The target is a DNA-binding MarR family transcriptional regulator from Micrococcales.

Target sequence (residues cited without a prefix): MPDPSPEPRFDPLIHAPHRLRISAMLSQAGGIEFSEIQRRTGLSKSALSKHLGQLAEAGYARQAPFLRAGRSRLLVSLTETGREAYTGHVAALEKILAASRDERGST

Starting antibody Fv (heavy chain H: and light chain L:, each numbered sequentially): VH: QVQLQQSGPELEKPGASVKISCKASGYTSPLDVMNWVKQSHGKSLEWIGLILLAAPVTSYNQKFRGKATLTVDKSSSTAYMDLLSLTSEDSAVYFCARSPLWTFIFDYWGSGTPVTVSS VL: DIELTQSPAIMSASPGEKVTMTCSASSSYDDYHWYQQKSGTSPKRWIYDNSNLASGVPGRFSGSGSGNSYSLTISSVEAEDDATYYCQQVYGTALTFGSGTKVEIK

Modelled complex:
């Protein structure tokens, strides 16, 4: 469920299909390994790095190293700003889709 | 096939406001996005912001927040842009341009509305 | 104020010549789109998603590139290609246009 009170705000960066999917995944967790995002999205390493780099440049996402079984891994998470942008964008999409259904189903 | 008809040229004084219209006709969708673009004489294109035709959901280029306000009249399929507190820096041709909801490719453009701000 | 860097700003070419223009951003990796604008007219969709030609665009046009730098190439220019070409992508939270490359055909 989206946040019940977020201000709808359309966000062109999050709206791109791969970045929307990535943001949705990150919104459900405190962090996800880079490799797990890659596995779920089917993106190449370079394509995923591209999308995460753009989210990071906007201040929406961050990557942090951590050790797991002696190997350095990357944990990806949304920033507070990124979560606000995502929830605002979802609210915008919900409003757009509701308006579209009302026009089709109206008398 | 979408057609975008923009309002005619505007001549204004510094400090005034102006409202530009862009009427969409032909095959349109409630998921269409109307973008606004500024082109100063002989200069590059600047994206101002966007609004959905079906709902007043907007996004603005930070540079134009406080300068431009985007609205829509759904019943007439017309998007509007208000430019506030005009200065000579606002003199330009302003285009509306349509993109589908899922892309940022501007596939249909209006003919442009010249705005001249004279001192 | 962040813009896509286009080069060259202006070029001249004779019919039949190959021309190439570039568009780059220091930190953005989004797909590039290109528009053609002839003097006194509105821009037209020309190339989208880096390399796809819009309907009606002649086959002499192509788009290519990698990373943060993309190019538009005209393999053999014709008089009708006299125009300014703009690249565009999402950069940050905005849609951003390049500074433009004006192609003059002699």
């Amino acid at each position: 469920m989206p946040d019940p009170s977020p201000e709808p705000r359309f966000d062109p960066l999050i709206h791109a299909p791969h970045r929307l999917r990535i943001s949705a995944m990150l919104s459900q967790a405190g962090g996800i390994e880079f490799s797990e995002i890659q596995r779920r999205t089917g993106l190449s390493k370079s394509a995923l790095s591209k999308h995460l780099g753009q989210l990071a440049e906007a201040g929406y996402a961050r990557q942090a190293p951590f050790l797991r079984a002696g190997r350095s891994r990357l944990l990806v998470s949304l920033t507070e700003t990124g979560r606000e942008a995502y929830t605002g964008h979802v609210a915008a999409l919900e409003k757009i889709l509701a308006a579209s259904r009302d026009e089709r189903g109206s008398t | 096939q979408v057609q975008l008809q923009q309002s005619g040229p505007e001549l204004e004084k510094p400090g005034a406001s102006v409202k530009i219209s862009c009427k969409a006709s032909g095959y349109t969708s409630p998921l269409d996005v109307m973008n606004w673009v500024k082109q100063s004489h002989g200069k590059s294109l600047e994206w101002i912001g966007l609004i959905l035709l079906a709902a007043p959901v907007t996004s603005y280029n930070q540079k134009f927040r406080g300068k431009a306000t985007l609205t829509v009249d759904k019943s007439s399929s017309t998007a509007y842009m208000d430019l506030l507190s005009l200065t000579s820096e606002d003199s330009a041709v302003y285009f509306c341009a349509r993109s589908p909801l899922w892309t940022f490719i501007f596939d249909y453009w209006g003919s442009g509305t010249p705005v001249t701000v004279s001192s | 104020d962040i813009e896509l860097t286009q080069s060259p700003a202006i070029m001249s070419a004779s019919p039949g010549e190959k021309v190439t223009m570039t568009c780059s951003a220091s930190s953005s990796y989004d797909d590039y789109h290109w528009y053609q604008q002839k003097s006194g007219t509105s821009p037209k969709r020309w190339i989208y998603d880096n390399s796809n030609l819009a309907s009606g665009v002649p086959g002499r046009f192509s788009g290519s590139g990698s990373g943060n730098s993309y190019s538009l190439t005209i393999s053999s220019v014709e008089a009708e290609d006299d125009a300014t070409y703009y690249c565009q992508q999402v950069y940050g939270t905005a849609l951003t246009f390049g500074s433009g490359t004006k192609v003059e055909i002699k």

All structures and binding effects described here come from computation, not from experiment.

## Variant 1: L:L95P

The starting design is the first parent. Its L:L95, in CDR-L3, only grazes target P12. Proline here is predicted to destabilize the complex severely, and no reliable binding pose emerges. So faint a contact hardly explains the loss. Proline restricts the backbone and lacks an amide hydrogen, so it may distort the loop.

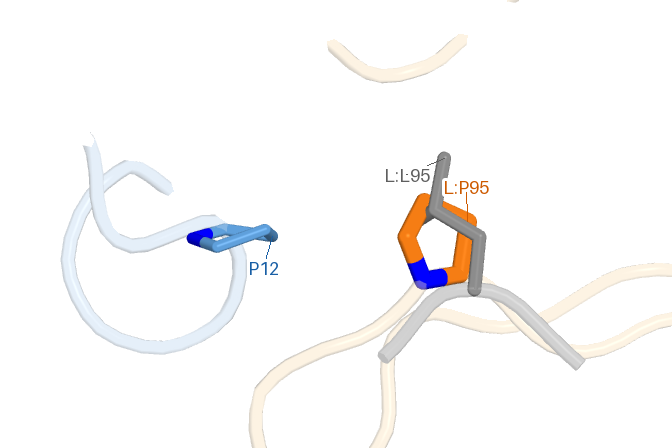
L:L95P beside target P12, with the old side chain in gray, the new one in orange and target residues in blue. In every panel, a dashed line is a polar contact in that particular model; only those that persist from model to model count as bonds in the text.

## Variant 2: H:W102I

H:W102, in CDR-H3, rests against H15 on a target helix. The isoleucine variant is a far poorer predicted binder, and its position on the target is uncertain. Isoleucine is still hydrophobic, which suggests that the size or flat aromatic face of tryptophan matters next to the histidine ring.

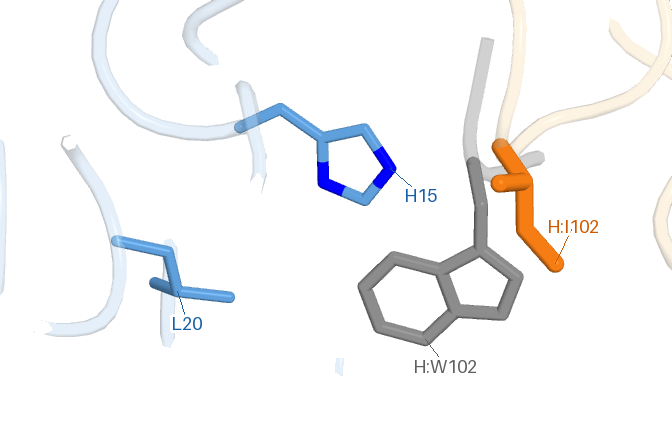
H:W102I with target H15 and L20.

## Variant 3: H:S59F/L:S28H

H:S59, in CDR-H2, lies against F10 in a target loop and hydrogen-bonds to its backbone. L:S28, in CDR-L1, brushes Q54. The pair underperforms badly in silico and yields no dependable pose. Phenylalanine cannot make serine's hydrogen bond and needs much more room, though the histidine may share the blame.

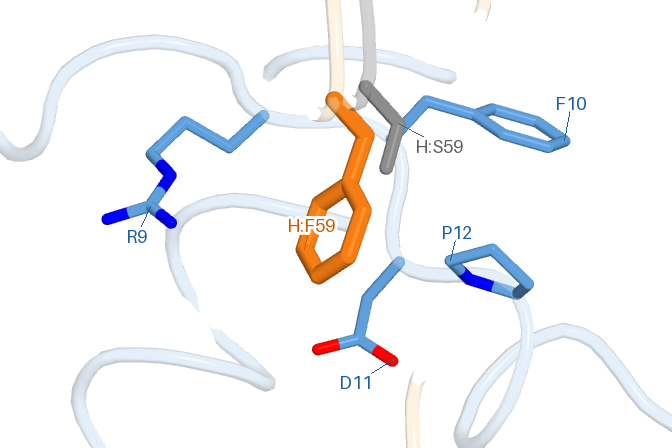
H:S59F with target R9, F10, D11 and P12.

## Variant 4: H:S59Y

This time the serine bonded to the F10 backbone is replaced alone, by tyrosine. The result is a far poorer predicted binder with no settled pose. Tyrosine has a hydroxyl too, but carries it at the far end of a ring. The likely requirement is a small side chain that reaches the target backbone without crowding it.

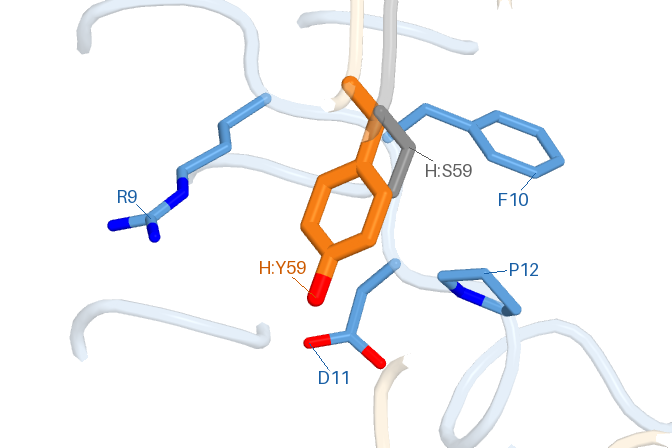
H:S59Y with target R9 through P12.

## Variant 5: H:W102Q/L:V90D

H:W102 contacts H15, and L:V90 in CDR-L3 contacts L13. Together, these replacements are predicted to destabilize the complex greatly, leaving the binding mode unresolved. Both put polar groups where hydrophobic ones meet the target, and burying an aspartate is especially costly. Their effects cannot be separated, but the result agrees with a need for the ring at H:102.

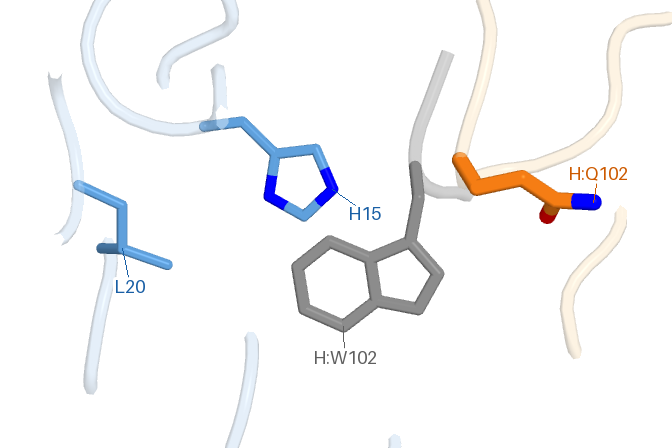
H:W102Q near target H15 and L20.

## Variant 6: H:F104W

H:F104, in CDR-H3, sits against F10, P12 and H15. With tryptophan, the variant performs about as well as the parent in silico and is not adopted. The larger ring touches the same residues, so the site seems to have room for it but nothing further to offer.

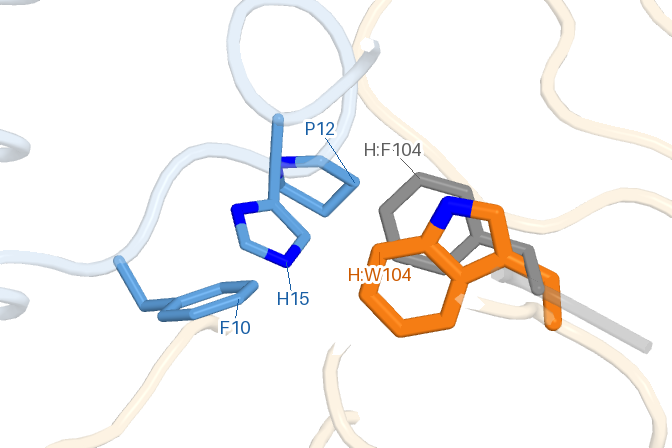
H:F104W among target F10, P12 and H15.

## Variant 7: L:S28G/L:L95H

Both original residues are marginal contacts, L:S28 with Q54 and L:L95 with P12. The variant is a much poorer predicted binder and cannot be placed reliably. Those contacts do not account for so large an effect. Glycine may loosen CDR-L1, or the loss of leucine may disturb CDR-L3, as suspected with proline.

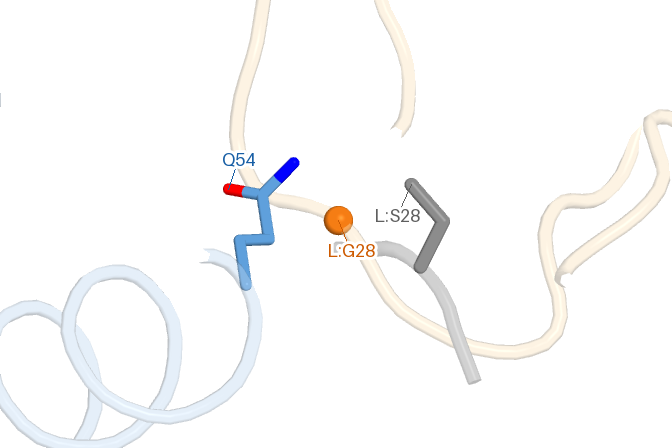
L:S28G beside target Q54.

## Variant 8: H:V57W/H:F104I

H:V57, in CDR-H2, bridges loop residue F10 and helix residues A92 and K95, while H:F104 covers F10, P12 and H15. Replacing both is predicted to destabilize the complex heavily, and no trustworthy pose is found. Tryptophan may be too large for the first site, isoleucine may cover the second poorly, or both.

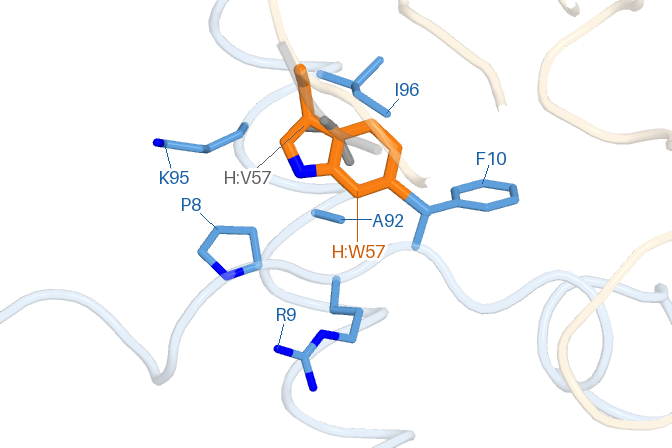
H:V57W with target P8, R9, F10, A92, K95 and I96.

## Variant 9: H:L50I/L:S28D

H:L50, in CDR-H2, leans on F10, and L:S28 has only its slight contact with Q54. This variant falls far short of the parent in silico, with no well-defined pose. Isoleucine branches closer to the backbone than leucine and may fit F10 less well, while aspartate adds a charge. L:S28 has never been replaced alone, so its own importance remains unclear.

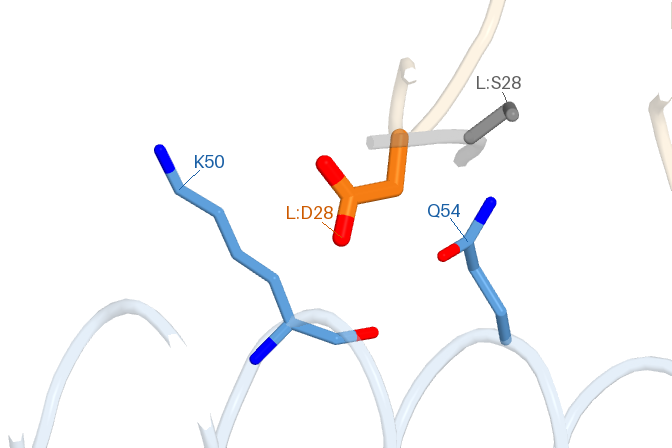
L:S28D near target K50 and Q54.

## Variant 10: H:L52F/L:T93R

H:L52, in CDR-H2, contacts I96, and L:T93, in CDR-L3, contacts Y60. The pair is predicted to stabilize the complex, and the variant becomes the parent.

H:F52 keeps I96 and also reaches F10, while H:V57 loses its contact with F10. L:R93 still lies against Y60, although it brings a positive charge near R9. Linking F10 to I96 through H:52 may help, as may arginine's long side chain, but neither replacement is tested alone.

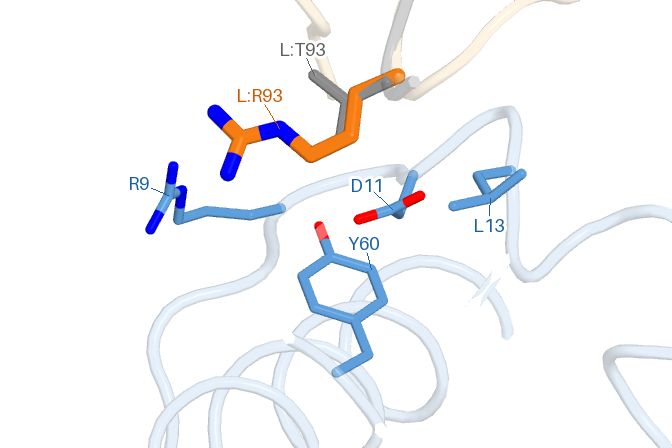
L:T93R with target R9, D11, L13 and Y60.

## Variant 11: H:L101N/L:R93Y

H:L101, in CDR-H3, touches H15 and hydrogen-bonds to it through its own backbone. L:R93 sits by Y60 and R9. The variant is a far poorer predicted binder than the parent.

H:N101 makes no lasting target contact, and L:Y93 lies against A58. H:W102 picks up L93 and I96 on the target, but H:F104 leaves H15 and L:V90 leaves P12. A backbone hydrogen bond can depend on the side chain that positions it, and leucine may do that job here. The tyrosine may also contribute to the loss.

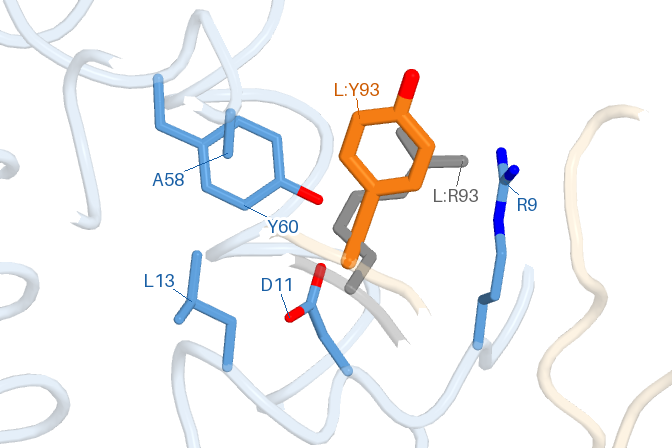
L:R93Y with target R9, D11, L13, A58 and Y60.

## Variant 12: H:F52E/L:D30S

H:F52 spans F10 and I96, and L:D30 in CDR-L1 forms a salt bridge with R19. Predicted binding is far poorer with these replacements, and no convincing pose remains. Glutamate puts a charge against hydrophobic residues, and serine removes the countercharge to R19. Either could be enough.

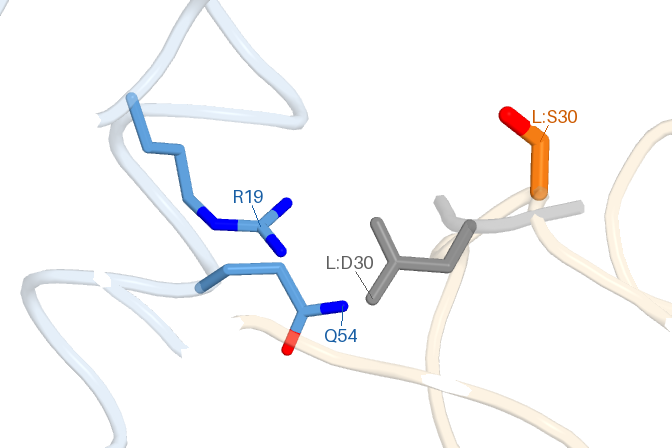
L:D30S with target R19 and Q54, the variant superimposed on the parent's pose.

## Variant 13: H:P56K/L:S27R

H:P56, in CDR-H2, grazes K95, and L:S27, in CDR-L1, grazes Q54 and E57. The variant underperforms the parent in silico.

L:R27 forms a salt bridge with E57, while H:K56 remains a faint contact of K95. Elsewhere, H:V57 loses A92 and L:V90 loses P12, although framework residue H:R65 moves away from the like charge of R9. An exposed salt bridge often gains little, and removing proline may relax CDR-H2 enough to outweigh it.

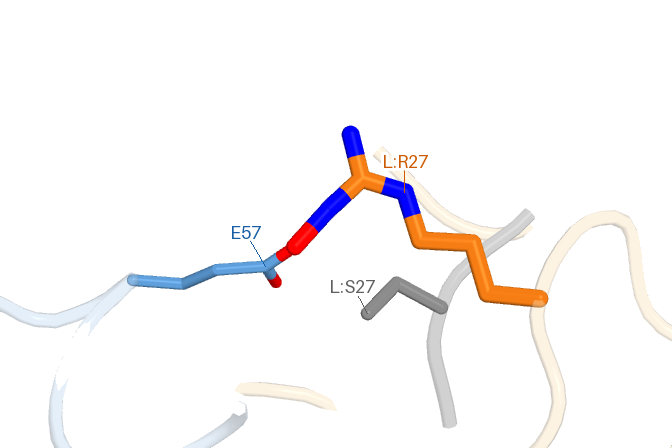
L:S27R beside target E57.

## Variant 14: L:V90L

In the current parent, L:V90 rests on P12. Leucine gives a better predicted binder and is carried forward.

L:L90 touches the same proline, and the contact changes lie elsewhere. L:D30 gains a hydrogen bond to Q54 and H:R65 leaves R9, while H:F104 loses F10 and L:R93 loses Y60. The gain belongs to this single replacement, perhaps because the longer hydrophobic side chain fills the space better and subtly reseats the antibody.

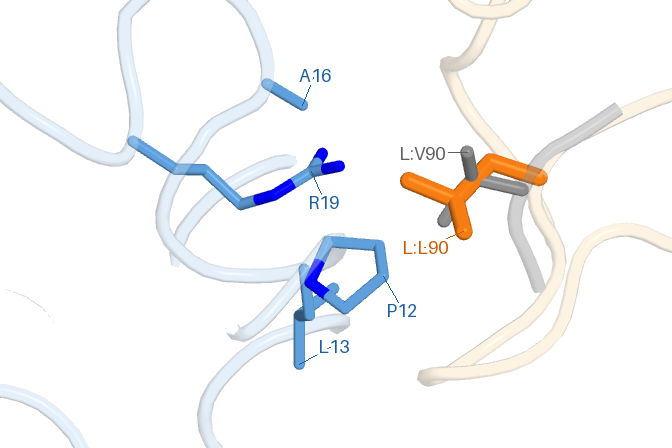
L:V90L with target P12, L13, A16 and R19.

## Variant 15: L:S51T

L:S51, in CDR-L2, has no persistent contact with the target. Threonine leaves the predicted stability of the complex essentially unchanged, and the parent is kept. The new residue makes no steady contact either, as expected of a conservative replacement away from the interface.

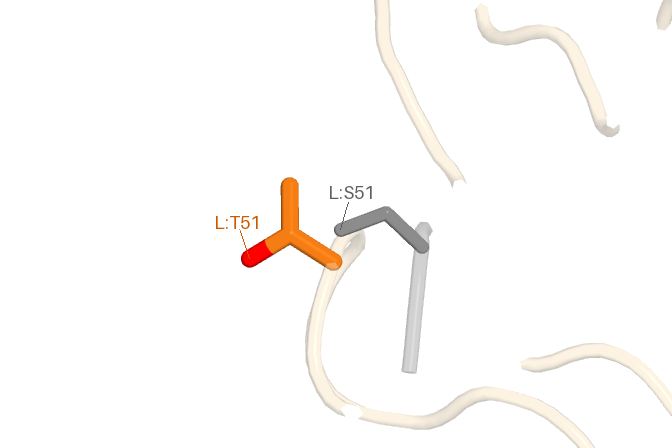
L:S51T, with no target residue close enough to be drawn.

## Variant 16: H:V57Y/L:R93N

H:V57 now contacts A92, K95 and I96, and L:R93 lies along D11 and L13. These replacements are predicted to destabilize the complex.

H:Y57 keeps K95 and I96 but trades A92 for P8. L:N93 hydrogen-bonds to the L13 backbone in place of arginine's packing, and L:S27 loses a hydrogen bond to E57. Together with variant 8, this hints that large rings fit H:57 poorly, though each is accompanied by a second replacement.

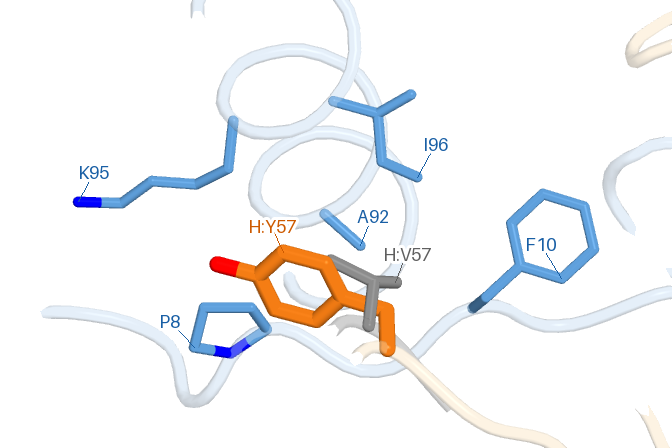
H:V57Y with target P8, F10, A92, K95 and I96.

## Variant 17: H:L31Y/H:T58I

H:L31, in CDR-H1, skims I96, L97 and S100, and H:T58, in CDR-H2, skims R9 and F10. The variant is neither a better nor a poorer predicted binder, so the parent stays.

H:Y31 settles more fully against the same helix residues, H:I58 only brushes F10, and H:V57 regains F10. The contacts do not explain why this added packing brings no benefit, and the two replacements may offset each other.

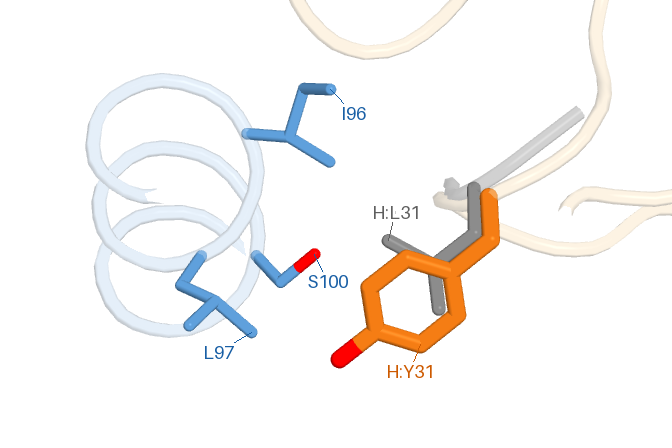
H:L31Y against target I96, L97 and S100.

## Variant 18: H:F52T/H:V57I

H:F52 contacts F10 and I96, beside H:V57 on A92, K95 and I96. This pair outperforms the parent in silico and is kept.

H:T52 retains both partners despite its smaller size, and H:I57 adds F10 to valine's contacts. Nearby, H:A54 now meets A99 and S100, and H:A55 meets K95. Shrinking one side chain while slightly enlarging its neighbor may let CDR-H2 lie closer to the helix. The credit belongs to the pair, but an aromatic ring is evidently not required at H:52.

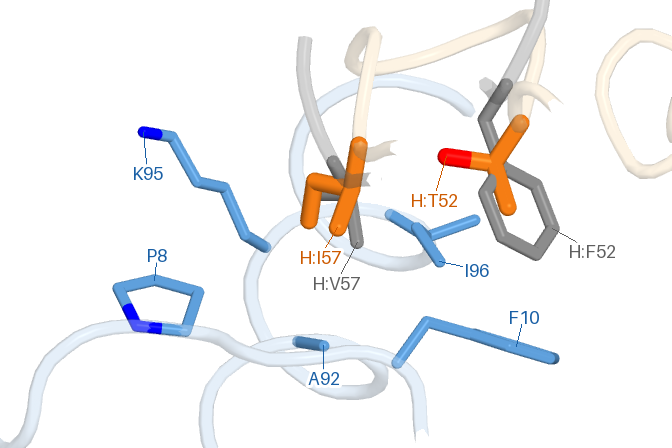
H:V57I and H:F52T with target P8, F10, A92, K95 and I96.

## The resulting design

Variant 18 is the best design overall. It differs from the start by H:L52T/H:V57I/L:V90L/L:T93R and is a far better predicted binder, with a confidently modelled interface.

Final sequence: VH: QVQLQQSGPELEKPGASVKISCKASGYTSPLDVMNWVKQSHGKSLEWIGLITLAAPITSYNQKFRGKATLTVDKSSSTAYMDLLSLTSEDSAVYFCARSPLWTFIFDYWGSGTPVTVSS VL: DIELTQSPAIMSASPGEKVTMTCSASSSYDDYHWYQQKSGTSPKRWIYDNSNLASGVPGRFSGSGSGNSYSLTISSVEAEDDATYYCQQLYGRALTFGSGTKVEIK

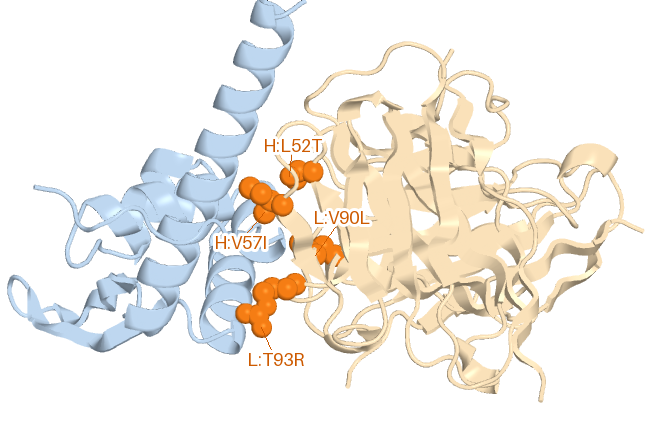
The whole final complex, with the target in pale blue, the binder in pale orange and side chains that differ from the start as orange spheres.

## What the target wants

The predictions favor close, largely hydrophobic packing around F10, P12, H15 and I96. In CDR-H3, that means tryptophan at H:102, an aromatic ring at H:104, and probably leucine at H:101, whose backbone bonds to H15. In CDR-H2, they favor a small serine at H:59 to bond with the F10 backbone, and uncharged side chains at H:50, H:52 and H:57 that fit around F10 and the helix from A92 to S100. Leucine, threonine and isoleucine, respectively, are the best combination seen.

On the light chain, the predictions favor leucine over valine at L:90, against P12. The best design also keeps L:D30 paired with R19 and Q54, and has L:R93 lying against D11 and hydrogen-bonding to Y60, although neither position is tested alone.

The predictions argue against a ring at H:59, loss of the ring at H:102, and proline at L:95. Less certainly, they disfavor large aromatics at H:57 and charged or amide side chains in the hydrophobic center. Variants that add a salt bridge or more packing at the rim show no predicted gain, so the fit of the center deserves attention first.